Side-chain substitutions in a minibinder against a VOC family protein

The starting design is an 83-residue minibinder that lays a four-stranded sheet across helices and neighbouring strands of its target, a VOC family protein from an unclassified Mesorhizobium. Every structure and binding outcome here comes from computation, not from experiment.

Target sequence: MHHVAISVRDLAASLAFYAGFGFEKDAQCQLWDGELTLTVLAGPHGRLELFSSIRPVMASDQMASLRTDLHQIGGKHFALEVSNLASEIQRLRSLGVTVEGDVASSALGFDYVFVRDPSGNWIELLEVQK

Starting design: DAELERAIRDAIAEVRAKLRALGPNARFHSERIEAEVDGRPLVLQVAVMVFEDGARPYVVAGVYIVDASGQYNDVRTYTYDAD

This is the structural model for those sequences.
């Protein structure tokens, strides 16, 4: 996988948020005569593309909860593997980030939880079970 | 350039000070700061987040730098100890 792309509202806030997961600036350019700014972040395991619009359109009501979002056709979320999920949850809660529900265990061999980034994008955090 | 780096450091310090003024539990603040660097007006969009990581908190600043013409466009991130 080369990259995942998301749209963001506050680029500076997104830069700070994703720096906490080891992402650093890789490249930047403008598209459509500056209507969109594309910022590429390089992380430990891949790239994240951030699109910033001069006229952002907010996500639909279906994205307001995972229950409604997962029924809607389209791109959903991406996941970030972390070495200690409990520690990451504590860190994000101190920022005021809403952590959705309790940590769950997957039959696929990881523990996981969902959070919102500063723009409201769904992010899955997971820790591989031993 | 040295003048740009100073403008960025000053903007981050201003946003950090405003974050502290929001109260002891505030962990995020962002702001647009106008600056002039080498005679050129720039806008610095600065966001500051305080991260609690075990025994040692730290601060990350994200900075998006743009001019009115769109000819200059850059991003930076900085990490600091929390006080």
């Amino acid at each position: 996988m080369h990259h995942v792309a998301i749209s963001v509202r506050d680029l500076a806030a997104s830069l700070a948020f994703y720096a906490g997961f080891g992402f650093e600036k890789d490249a930047q350019c403008q598209l459509w005569d500056g209507e969109l700014t594309l910022t590429v972040l390089a992380g430990p395991h891949g790239r994240l593309e951030l699109f910033s619009s001069i006229r952002p359109v907010m996500a639909s009501d279906q994205m307001a909860s995972l229950r409604t979002d997962l029924h809607q056709i389209g791109g959903k979320h991406f996941a970030l593997e972390v070495s200690n999920l409990a520690s990451e949850i504590q860190r994000l809660r101190s920022l005021g980030v809403t952590v959705e529900g309790d940590v769950a265990s997957s039959a696929l061999g990881f523990d996981y939880v969902f959070v919102r980034d500063p723009s409201g994008n769904w992010i899955e955090l997971l820790e591989v079970q031993k | 350039d040295a003048e740009l780096e100073r403008a960025i450091r000053d903007a981050i310090a201003e946003v950090r000070a405003k974050l502290r003024a929001l109260g002891p539990n505030a962990r995020f603040h962002s702001e647009r700061i106008e600056a002039e660097v080498d005679g050129r007006p720039l806008v610095l969009q600065v966001a500051v987040m305080v991260f609690e990581d075990g025994a040692r908190p730290y601060v990350v600043a994200g900075v998006y730098i743009v001019d009115a013409s769109g000819q200059y466009n850059d991003v930076r991130t900085y990490t600091y100890d929390a006080d």

The binder's Phe28, Ala47, Met49, Val60 and Thr77 cover the target helix running from Leu11 to Gly20. On one side, binder Arg27, Met49, Phe51 and Glu52 reach a second target helix, which carries Arg91, Ser94 and Leu95. On the other, binder Tyr64 hydrogen-bonds to target Thr37, while binder Asn73, Asp74 and Val75 run beside target Lys25 and Gln28. Each mutant is made from the best design so far, called the parent, and compared with it. Substitutions are always in the binder.

1. Q: Is isoleucine in place of Tyr72 predicted to strengthen the binder's hold on the target? A: No, predicted binding gets much weaker. The loop tyrosine has no steady contact with the target, yet the mutant cannot be placed with confidence. The contacts do not explain the loss.

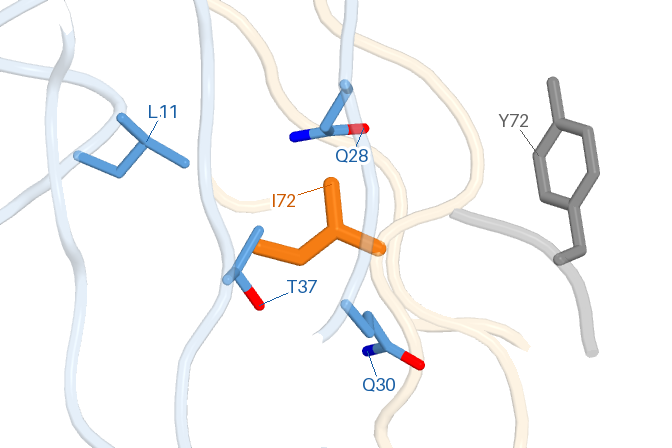
Isoleucine (orange) in place of Tyr72 (gray), overlaid on the parent's pose, with target Leu11, Gln28, Gln30 and Thr37 in blue. Throughout, dashed lines are the polar contacts of just the one model drawn; the text goes by what most predictions agree on, which may be fewer bonds.

2. Q: Does modelled binding survive arginine in place of Gln71 intact? A: Yes, it is predicted to stay about the same. The loop glutamine makes no lasting contact, and the longer arginine only grazes target Gln30, apparently too lightly to matter. The substitution is not carried forward.

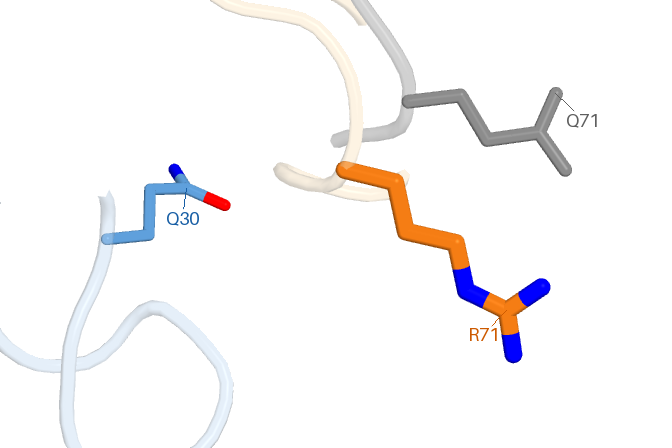
Arginine in place of Gln71, with target Gln30.

3. Q: What happens to predicted engagement with phenylalanine in place of both Arg27 and Ala47, glutamine in place of Phe51 and isoleucine in place of Gly62? A: It probably becomes much weaker. In the parent, Arg27 and Phe51 both rest on target Leu95, while Ala47 and Gly62 face the helix around target Ala12. The mutant has no reliable pose. Added bulk at one helix or lost aromatic packing at the other could be responsible, but the four effects cannot be separated.

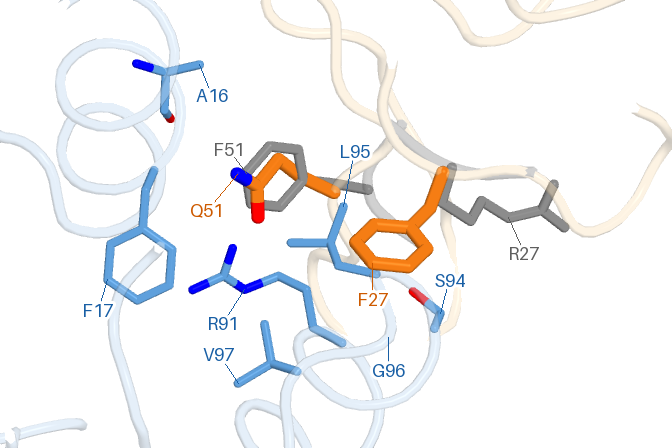
Glutamine in place of Phe51 and phenylalanine in place of Arg27, overlaid on the parent's pose near target Arg91, Ser94 and Leu95.

4. Q: Is predicted binding worse or better with proline in place of Ala68? A: Neither; the prediction is essentially unchanged. Proline restricts the backbone, but neither residue makes steady contact with the target from this loop. The parent keeps alanine.

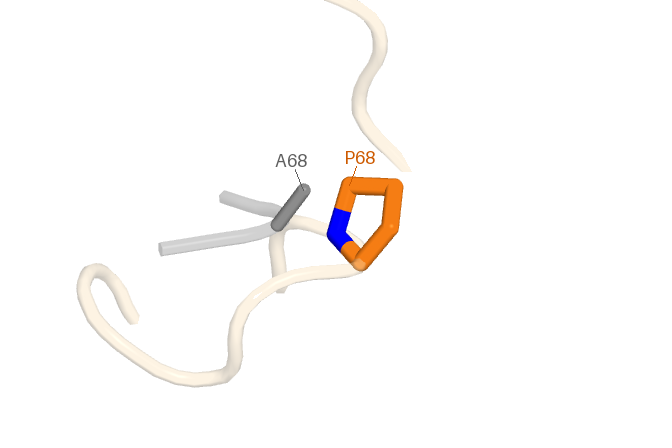
Proline in place of Ala68, with no target residue close enough to draw.

5. Q: Does phenylalanine in place of Gly62 strengthen the modelled hold on the target? A: No, predicted binding gets far weaker. Gly62, on the third strand, just brushes target Ala12, Leu15 and Ala16. With phenylalanine there, no convincing pose emerges, suggesting that the sheet lies too close to this helix to admit a ring.

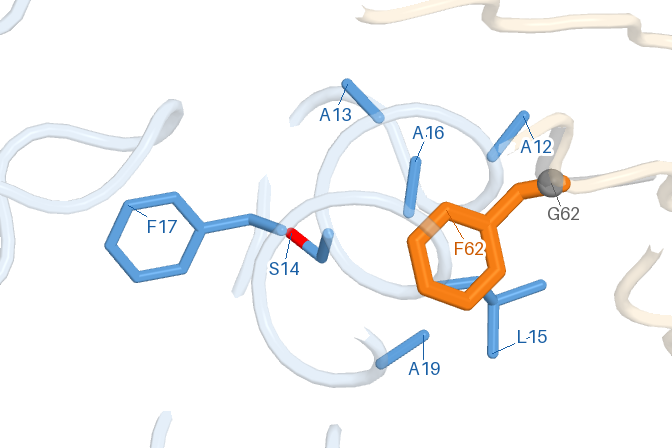
Phenylalanine in place of Gly62, overlaid on the parent's pose near target Ala12, Leu15 and Ala16.

6. Q: Is binding expected to survive leucine in place of Gly62 intact? A: No, it is predicted to weaken sharply. Leucine is chemically a fair match for the nonpolar helix face that glycine skims, yet the binder's placement becomes uncertain. Lack of room is again the likely cause.

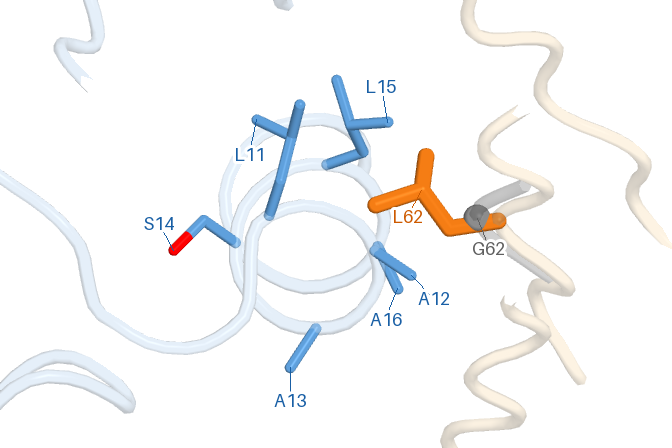
Leucine in place of Gly62, overlaid on the parent's pose near target Ala12, Leu15 and Ala16.

7. Q: What would you predict for engagement with tryptophan in place of both Ala47 and Val75, histidine in place of Asp53 and phenylalanine in place of Arg76? A: Much weaker engagement is expected. Ala47 fits against target Ala12 and Ala13, and Val75 nestles among target Leu11, Leu15, Lys25 and Gln28. Arg76 hardly reaches the target, and Asp53 has no steady contact. The mutant lacks a dependable pose, perhaps because the tryptophans overfill snug sites, though neither is tested alone.

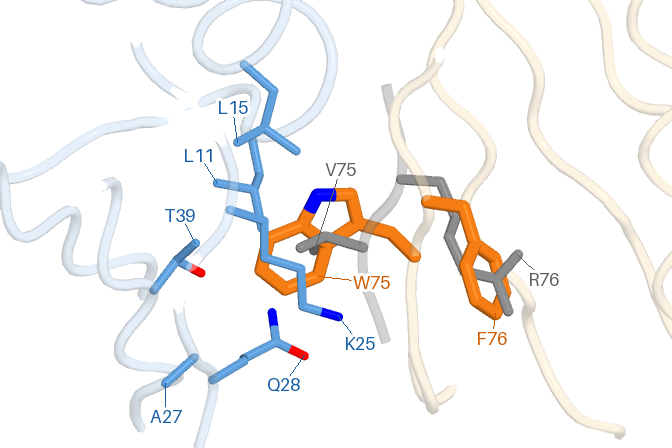
Tryptophan in place of Val75 and phenylalanine in place of Arg76, with target Leu11, Leu15, Lys25 and Gln28.

8. Q: Is computed binding worse or better with aspartate in place of Glu52, leucine in place of Val60, asparagine in place of Tyr64 and serine in place of Asn73? A: It is predicted to be far worse. All four original residues touch the target: Glu52 at its Ser94, Val60 at its Ala16, and Tyr64 and Asn73 through hydrogen bonds to its Thr37 and Gln28. Three side chains shorten and one grows, and without a trustworthy pose the loss cannot be traced to any one.

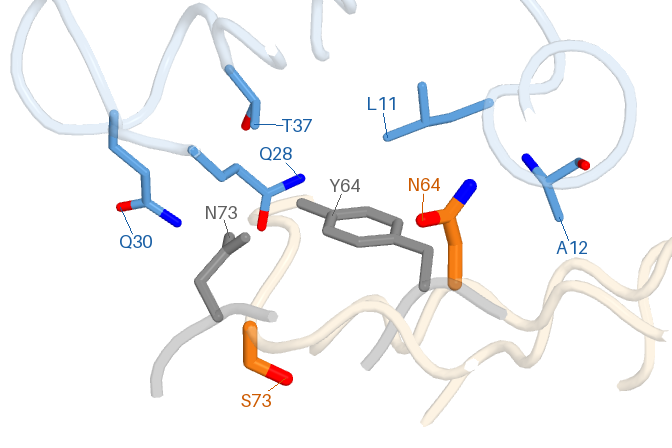
Asparagine in place of Tyr64 and serine in place of Asn73, with target Leu11, Gln28, Gln30 and Thr37.

9. Q: Is proline in place of Asp81 expected to strengthen the binder's hold? A: No, predicted binding stays roughly where it was. This fourth-strand position lies near the binder's C-terminus and has no lasting target contact before or after. The starting design remains the parent.

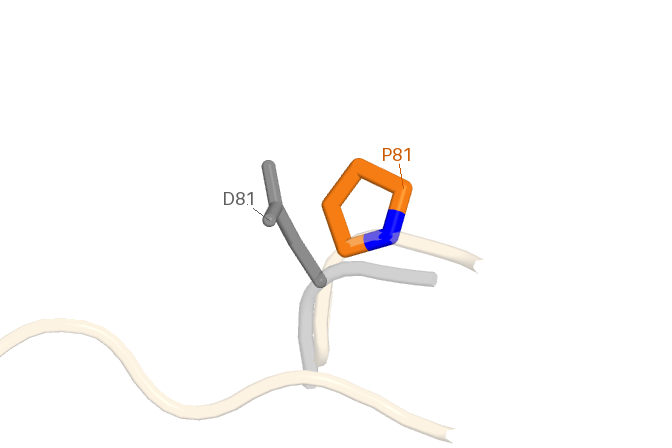
Proline in place of Asp81, with no target residue near enough to show.

10. Q: Does predicted binding survive aspartate in place of Tyr64, arginine in place of Gln71 and isoleucine in place of both Tyr72 and Thr77? A: Yes, and the prediction improves greatly, so this mutant becomes the parent. Asp64 keeps tyrosine's contact with target Leu11, gives up the hydrogen bond to target Thr37, and touches target Ala12, bonding to its backbone. The loop now joins the interface: Arg71 lies against target Gly34, while Ile72 meets target Leu11 and Thr37 and uses its backbone to hydrogen-bond to target Gln30 and Thr37. Ile77 adds target Lys25 to the existing contact with target Leu15. Elsewhere, binder Val75 gains a backbone hydrogen bond to target Lys25, binder Ser30 loses its bond to target Asp10, and binder Asn73 leaves target Gln30. Alone, Ile72 is damaging and Arg71 neutral, so context matters. Perhaps the smaller residue at 64 lets the loop settle, but no mutant isolates that effect.

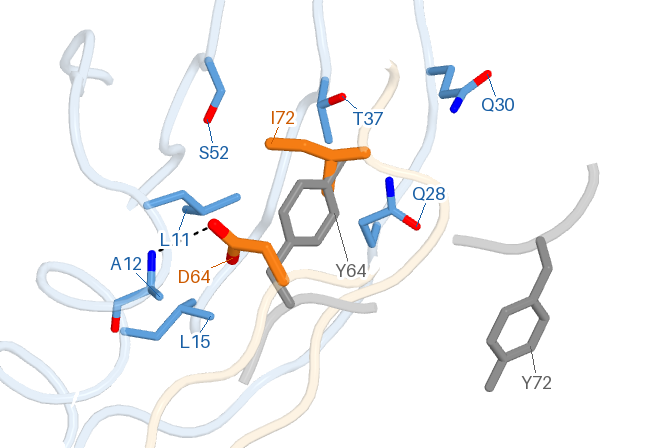
Aspartate in place of Tyr64 and isoleucine in place of Tyr72, with target Leu11, Ala12, Gln30 and Thr37.

11. Q: What is the expected consequence for engagement of threonine in place of Ile72? A: Stronger engagement is predicted, and this mutant becomes the parent. Thr72 keeps the backbone hydrogen bond to target Gln30 and still rests on target Thr37, but loses the bond to that threonine and the contact with target Leu11. Binder Asp64 also lets go of target Ala12. A smaller, polar side chain may suit this rather polar edge, but the contacts alone do not explain the gain.

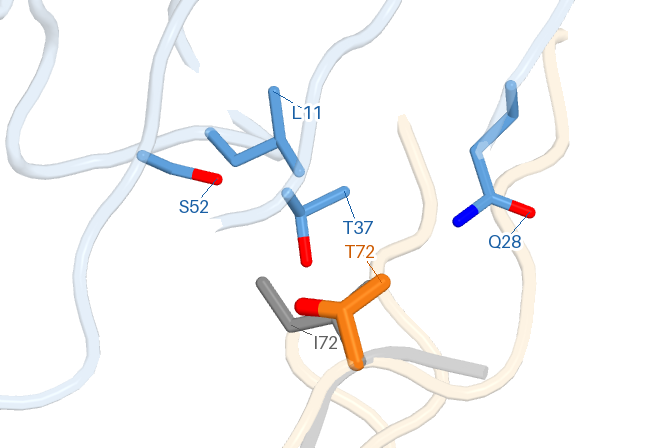
Threonine in place of Ile72, with target Leu11, Gln28, Thr37 and Ser52.

12. Q: Is modelled binding worse or better with serine in place of Asp74? A: Worse, by prediction. Asp74, on the fourth strand, forms a salt bridge with target Lys25, whereas the uncharged serine only skims target Gln28. Losing the charge pair is the likely cost, and aspartate stays.

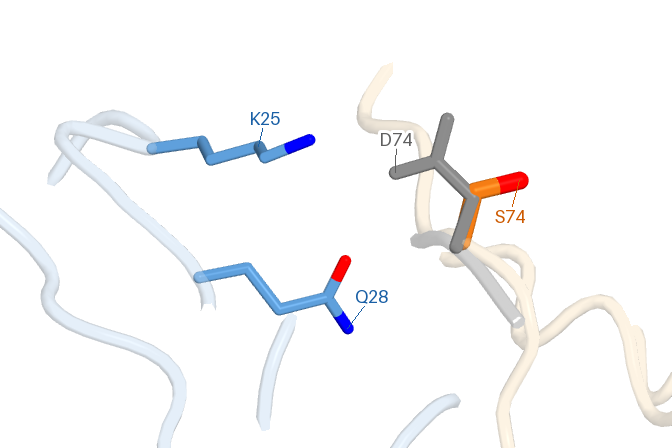
Serine in place of Asp74, with target Lys25 and Gln28.

13. Q: Do leucine in place of both Phe51 and Arg71, proline in place of Asp64 and glutamate in place of Val75 strengthen the predicted hold? A: No, computed binding gets far weaker. In the parent, Phe51 covers target Gly20, Arg91 and Leu95, Arg71 hydrogen-bonds to the backbone of target Asp33, and Asp64 and Val75 both touch target Leu11. The mutant finds no well-defined pose. Proline may distort the third strand, and glutamate brings charge beside two target leucines, but the blame cannot be apportioned.

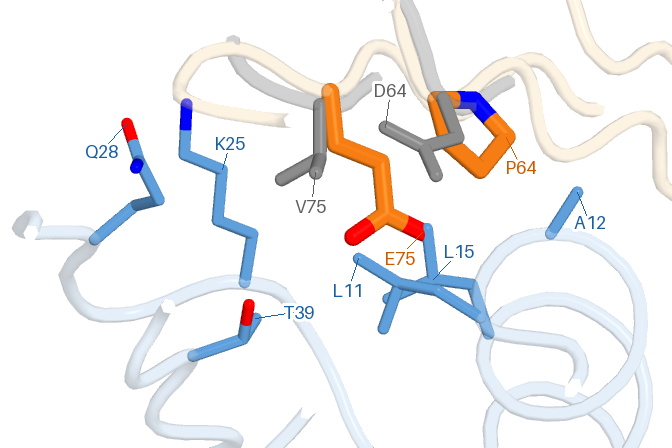
Glutamate in place of Val75 and proline in place of Asp64, overlaid on the parent's pose near target Leu11, Leu15 and Lys25.

14. Q: Does computed binding survive methionine in place of Asp64 intact? A: No, it is predicted to weaken. Methionine keeps the contact with target Leu11 and adds target Ala12, and binder Arg71 picks up target Gln30. However, binder Val75 comes away from target Leu11, and that disturbance may outweigh the additions. More contacts need not mean a better design.

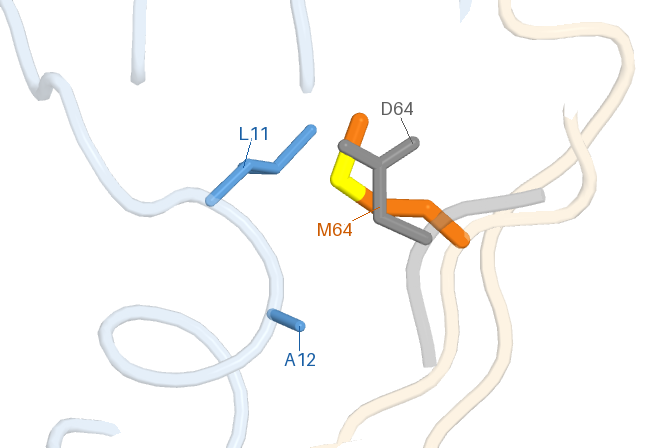
Methionine in place of Asp64, with target Leu11 and Ala12.

15. Q: How is engagement predicted to respond to arginine in place of Met49? A: It probably becomes far weaker. From the second strand, Met49 fills a nonpolar patch made by target Ala16, Phe17 and Leu95. Arginine hydrogen-bonds to the backbone of that leucine but packs against only the phenylalanine, and binder Arg27 loses touch with target Ser94. The new bond apparently cannot repay the lost packing and the charge in oily surroundings.

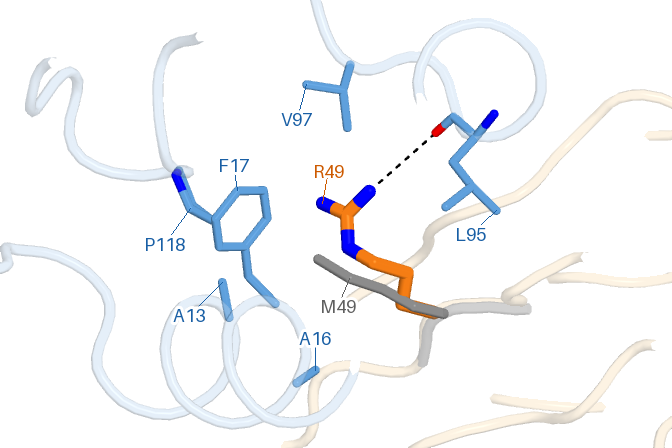
Arginine in place of Met49, with target Ala16, Phe17 and Leu95.

16. Q: Is binding expected to be worse or better with valine in place of Gly62? A: Much worse, in the prediction. Valine presses on target Ala12, Leu15 and Ala16, which glycine merely brushes. Binder Phe28 gains target Leu95, but binder Met49 loses target Phe17, and binder Phe51 trades target Arg91 and Leu95 for target Ala19. Even this modest side chain seems to wedge the sheet out of position, consistent with the phenylalanine and leucine results.

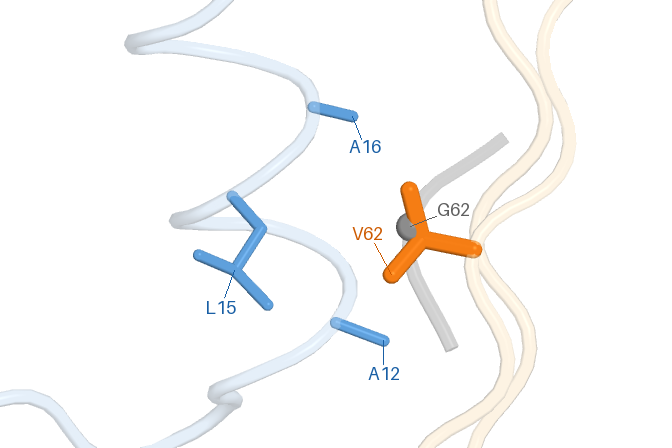
Valine in place of Gly62, with target Ala12, Leu15 and Ala16.

17. Q: Do tyrosine in place of both Ala47 and Arg71, lysine in place of Met49 and histidine in place of Thr72 strengthen the modelled hold? A: No, predicted binding falls steeply. In the parent, Ala47 and Met49 sit on the target's helices, while Arg71 and Thr72 tie the loop to target Asp33 and Gln30. The mutant cannot be reliably positioned. Charge at 49 echoes the arginine result and bulk at 47 may clash, though neither is isolated here.

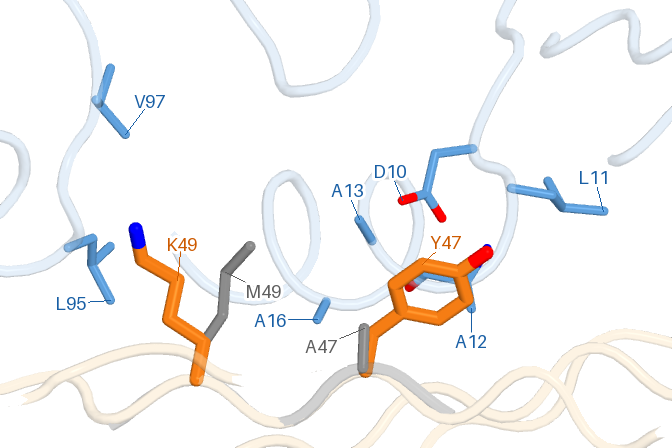
Lysine in place of Met49 and tyrosine in place of Ala47, overlaid on the parent's pose near target Ala12, Ala13, Ala16 and Leu95.

18. Q: Is binding predicted to survive leucine in place of Ala47 intact? A: No, computed binding weakens greatly. Alanine's methyl group, on the second strand, fits against target Ala12 and Ala13, and with leucine no secure pose remains. The gap appears too narrow, which also fits the combined mutants carrying phenylalanine, tryptophan or tyrosine here.

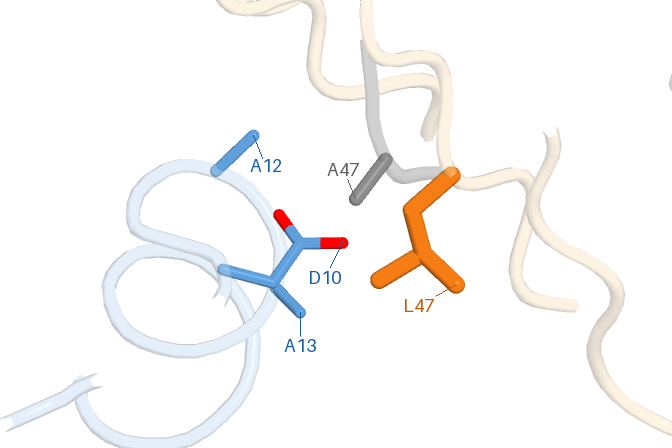
Leucine in place of Ala47, overlaid on the parent's pose near target Asp10, Ala12 and Ala13.

The best design overall is mutant 11, which has a confidently modelled interface and far better predicted binding than the start. It carries aspartate in place of Tyr64, arginine in place of Gln71, threonine in place of Tyr72 and isoleucine in place of Thr77.

Final design: DAELERAIRDAIAEVRAKLRALGPNARFHSERIEAEVDGRPLVLQVAVMVFEDGARPYVVAGVDIVDASGRTNDVRIYTYDAD

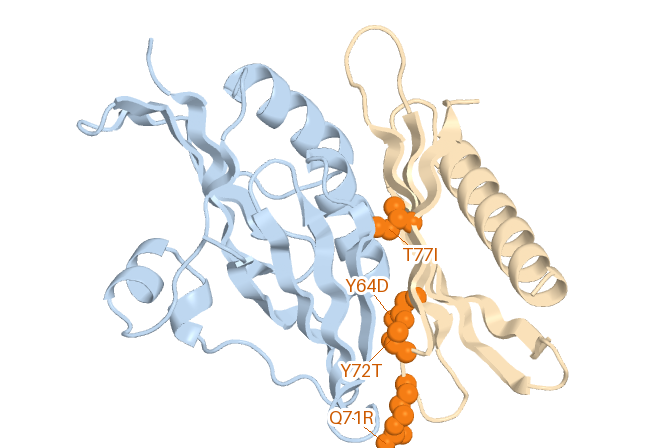
The final complex, with the target pale blue, the binder pale orange and the side chains that differ from the start as orange spheres.

Against this target, the predictions favor a sheet that lies close on the helix bearing the target's Ala12, Ala13 and Ala16, with very small residues at the tightest points: alanine at binder position 47 and glycine at 62. Around these they favor nonpolar packing, with binder Met49 and Phe51 toward target Leu95, and binder Val75 and Ile77 on target Leu15. Of those four, only Met49 is tested alone.

At the edge, the predictions favor an acidic residue at binder position 74 to pair with target Lys25, aspartate over methionine at 64, and threonine over isoleucine at 72, in a loop where Arg71 and Thr72 hydrogen-bond to target Asp33 and Gln30. That loop docks only after several substitutions are made together. The predictions argue against bulk at binder positions 47 and 62, positive charge at 49, and new contacts gained at the expense of the surrounding packing.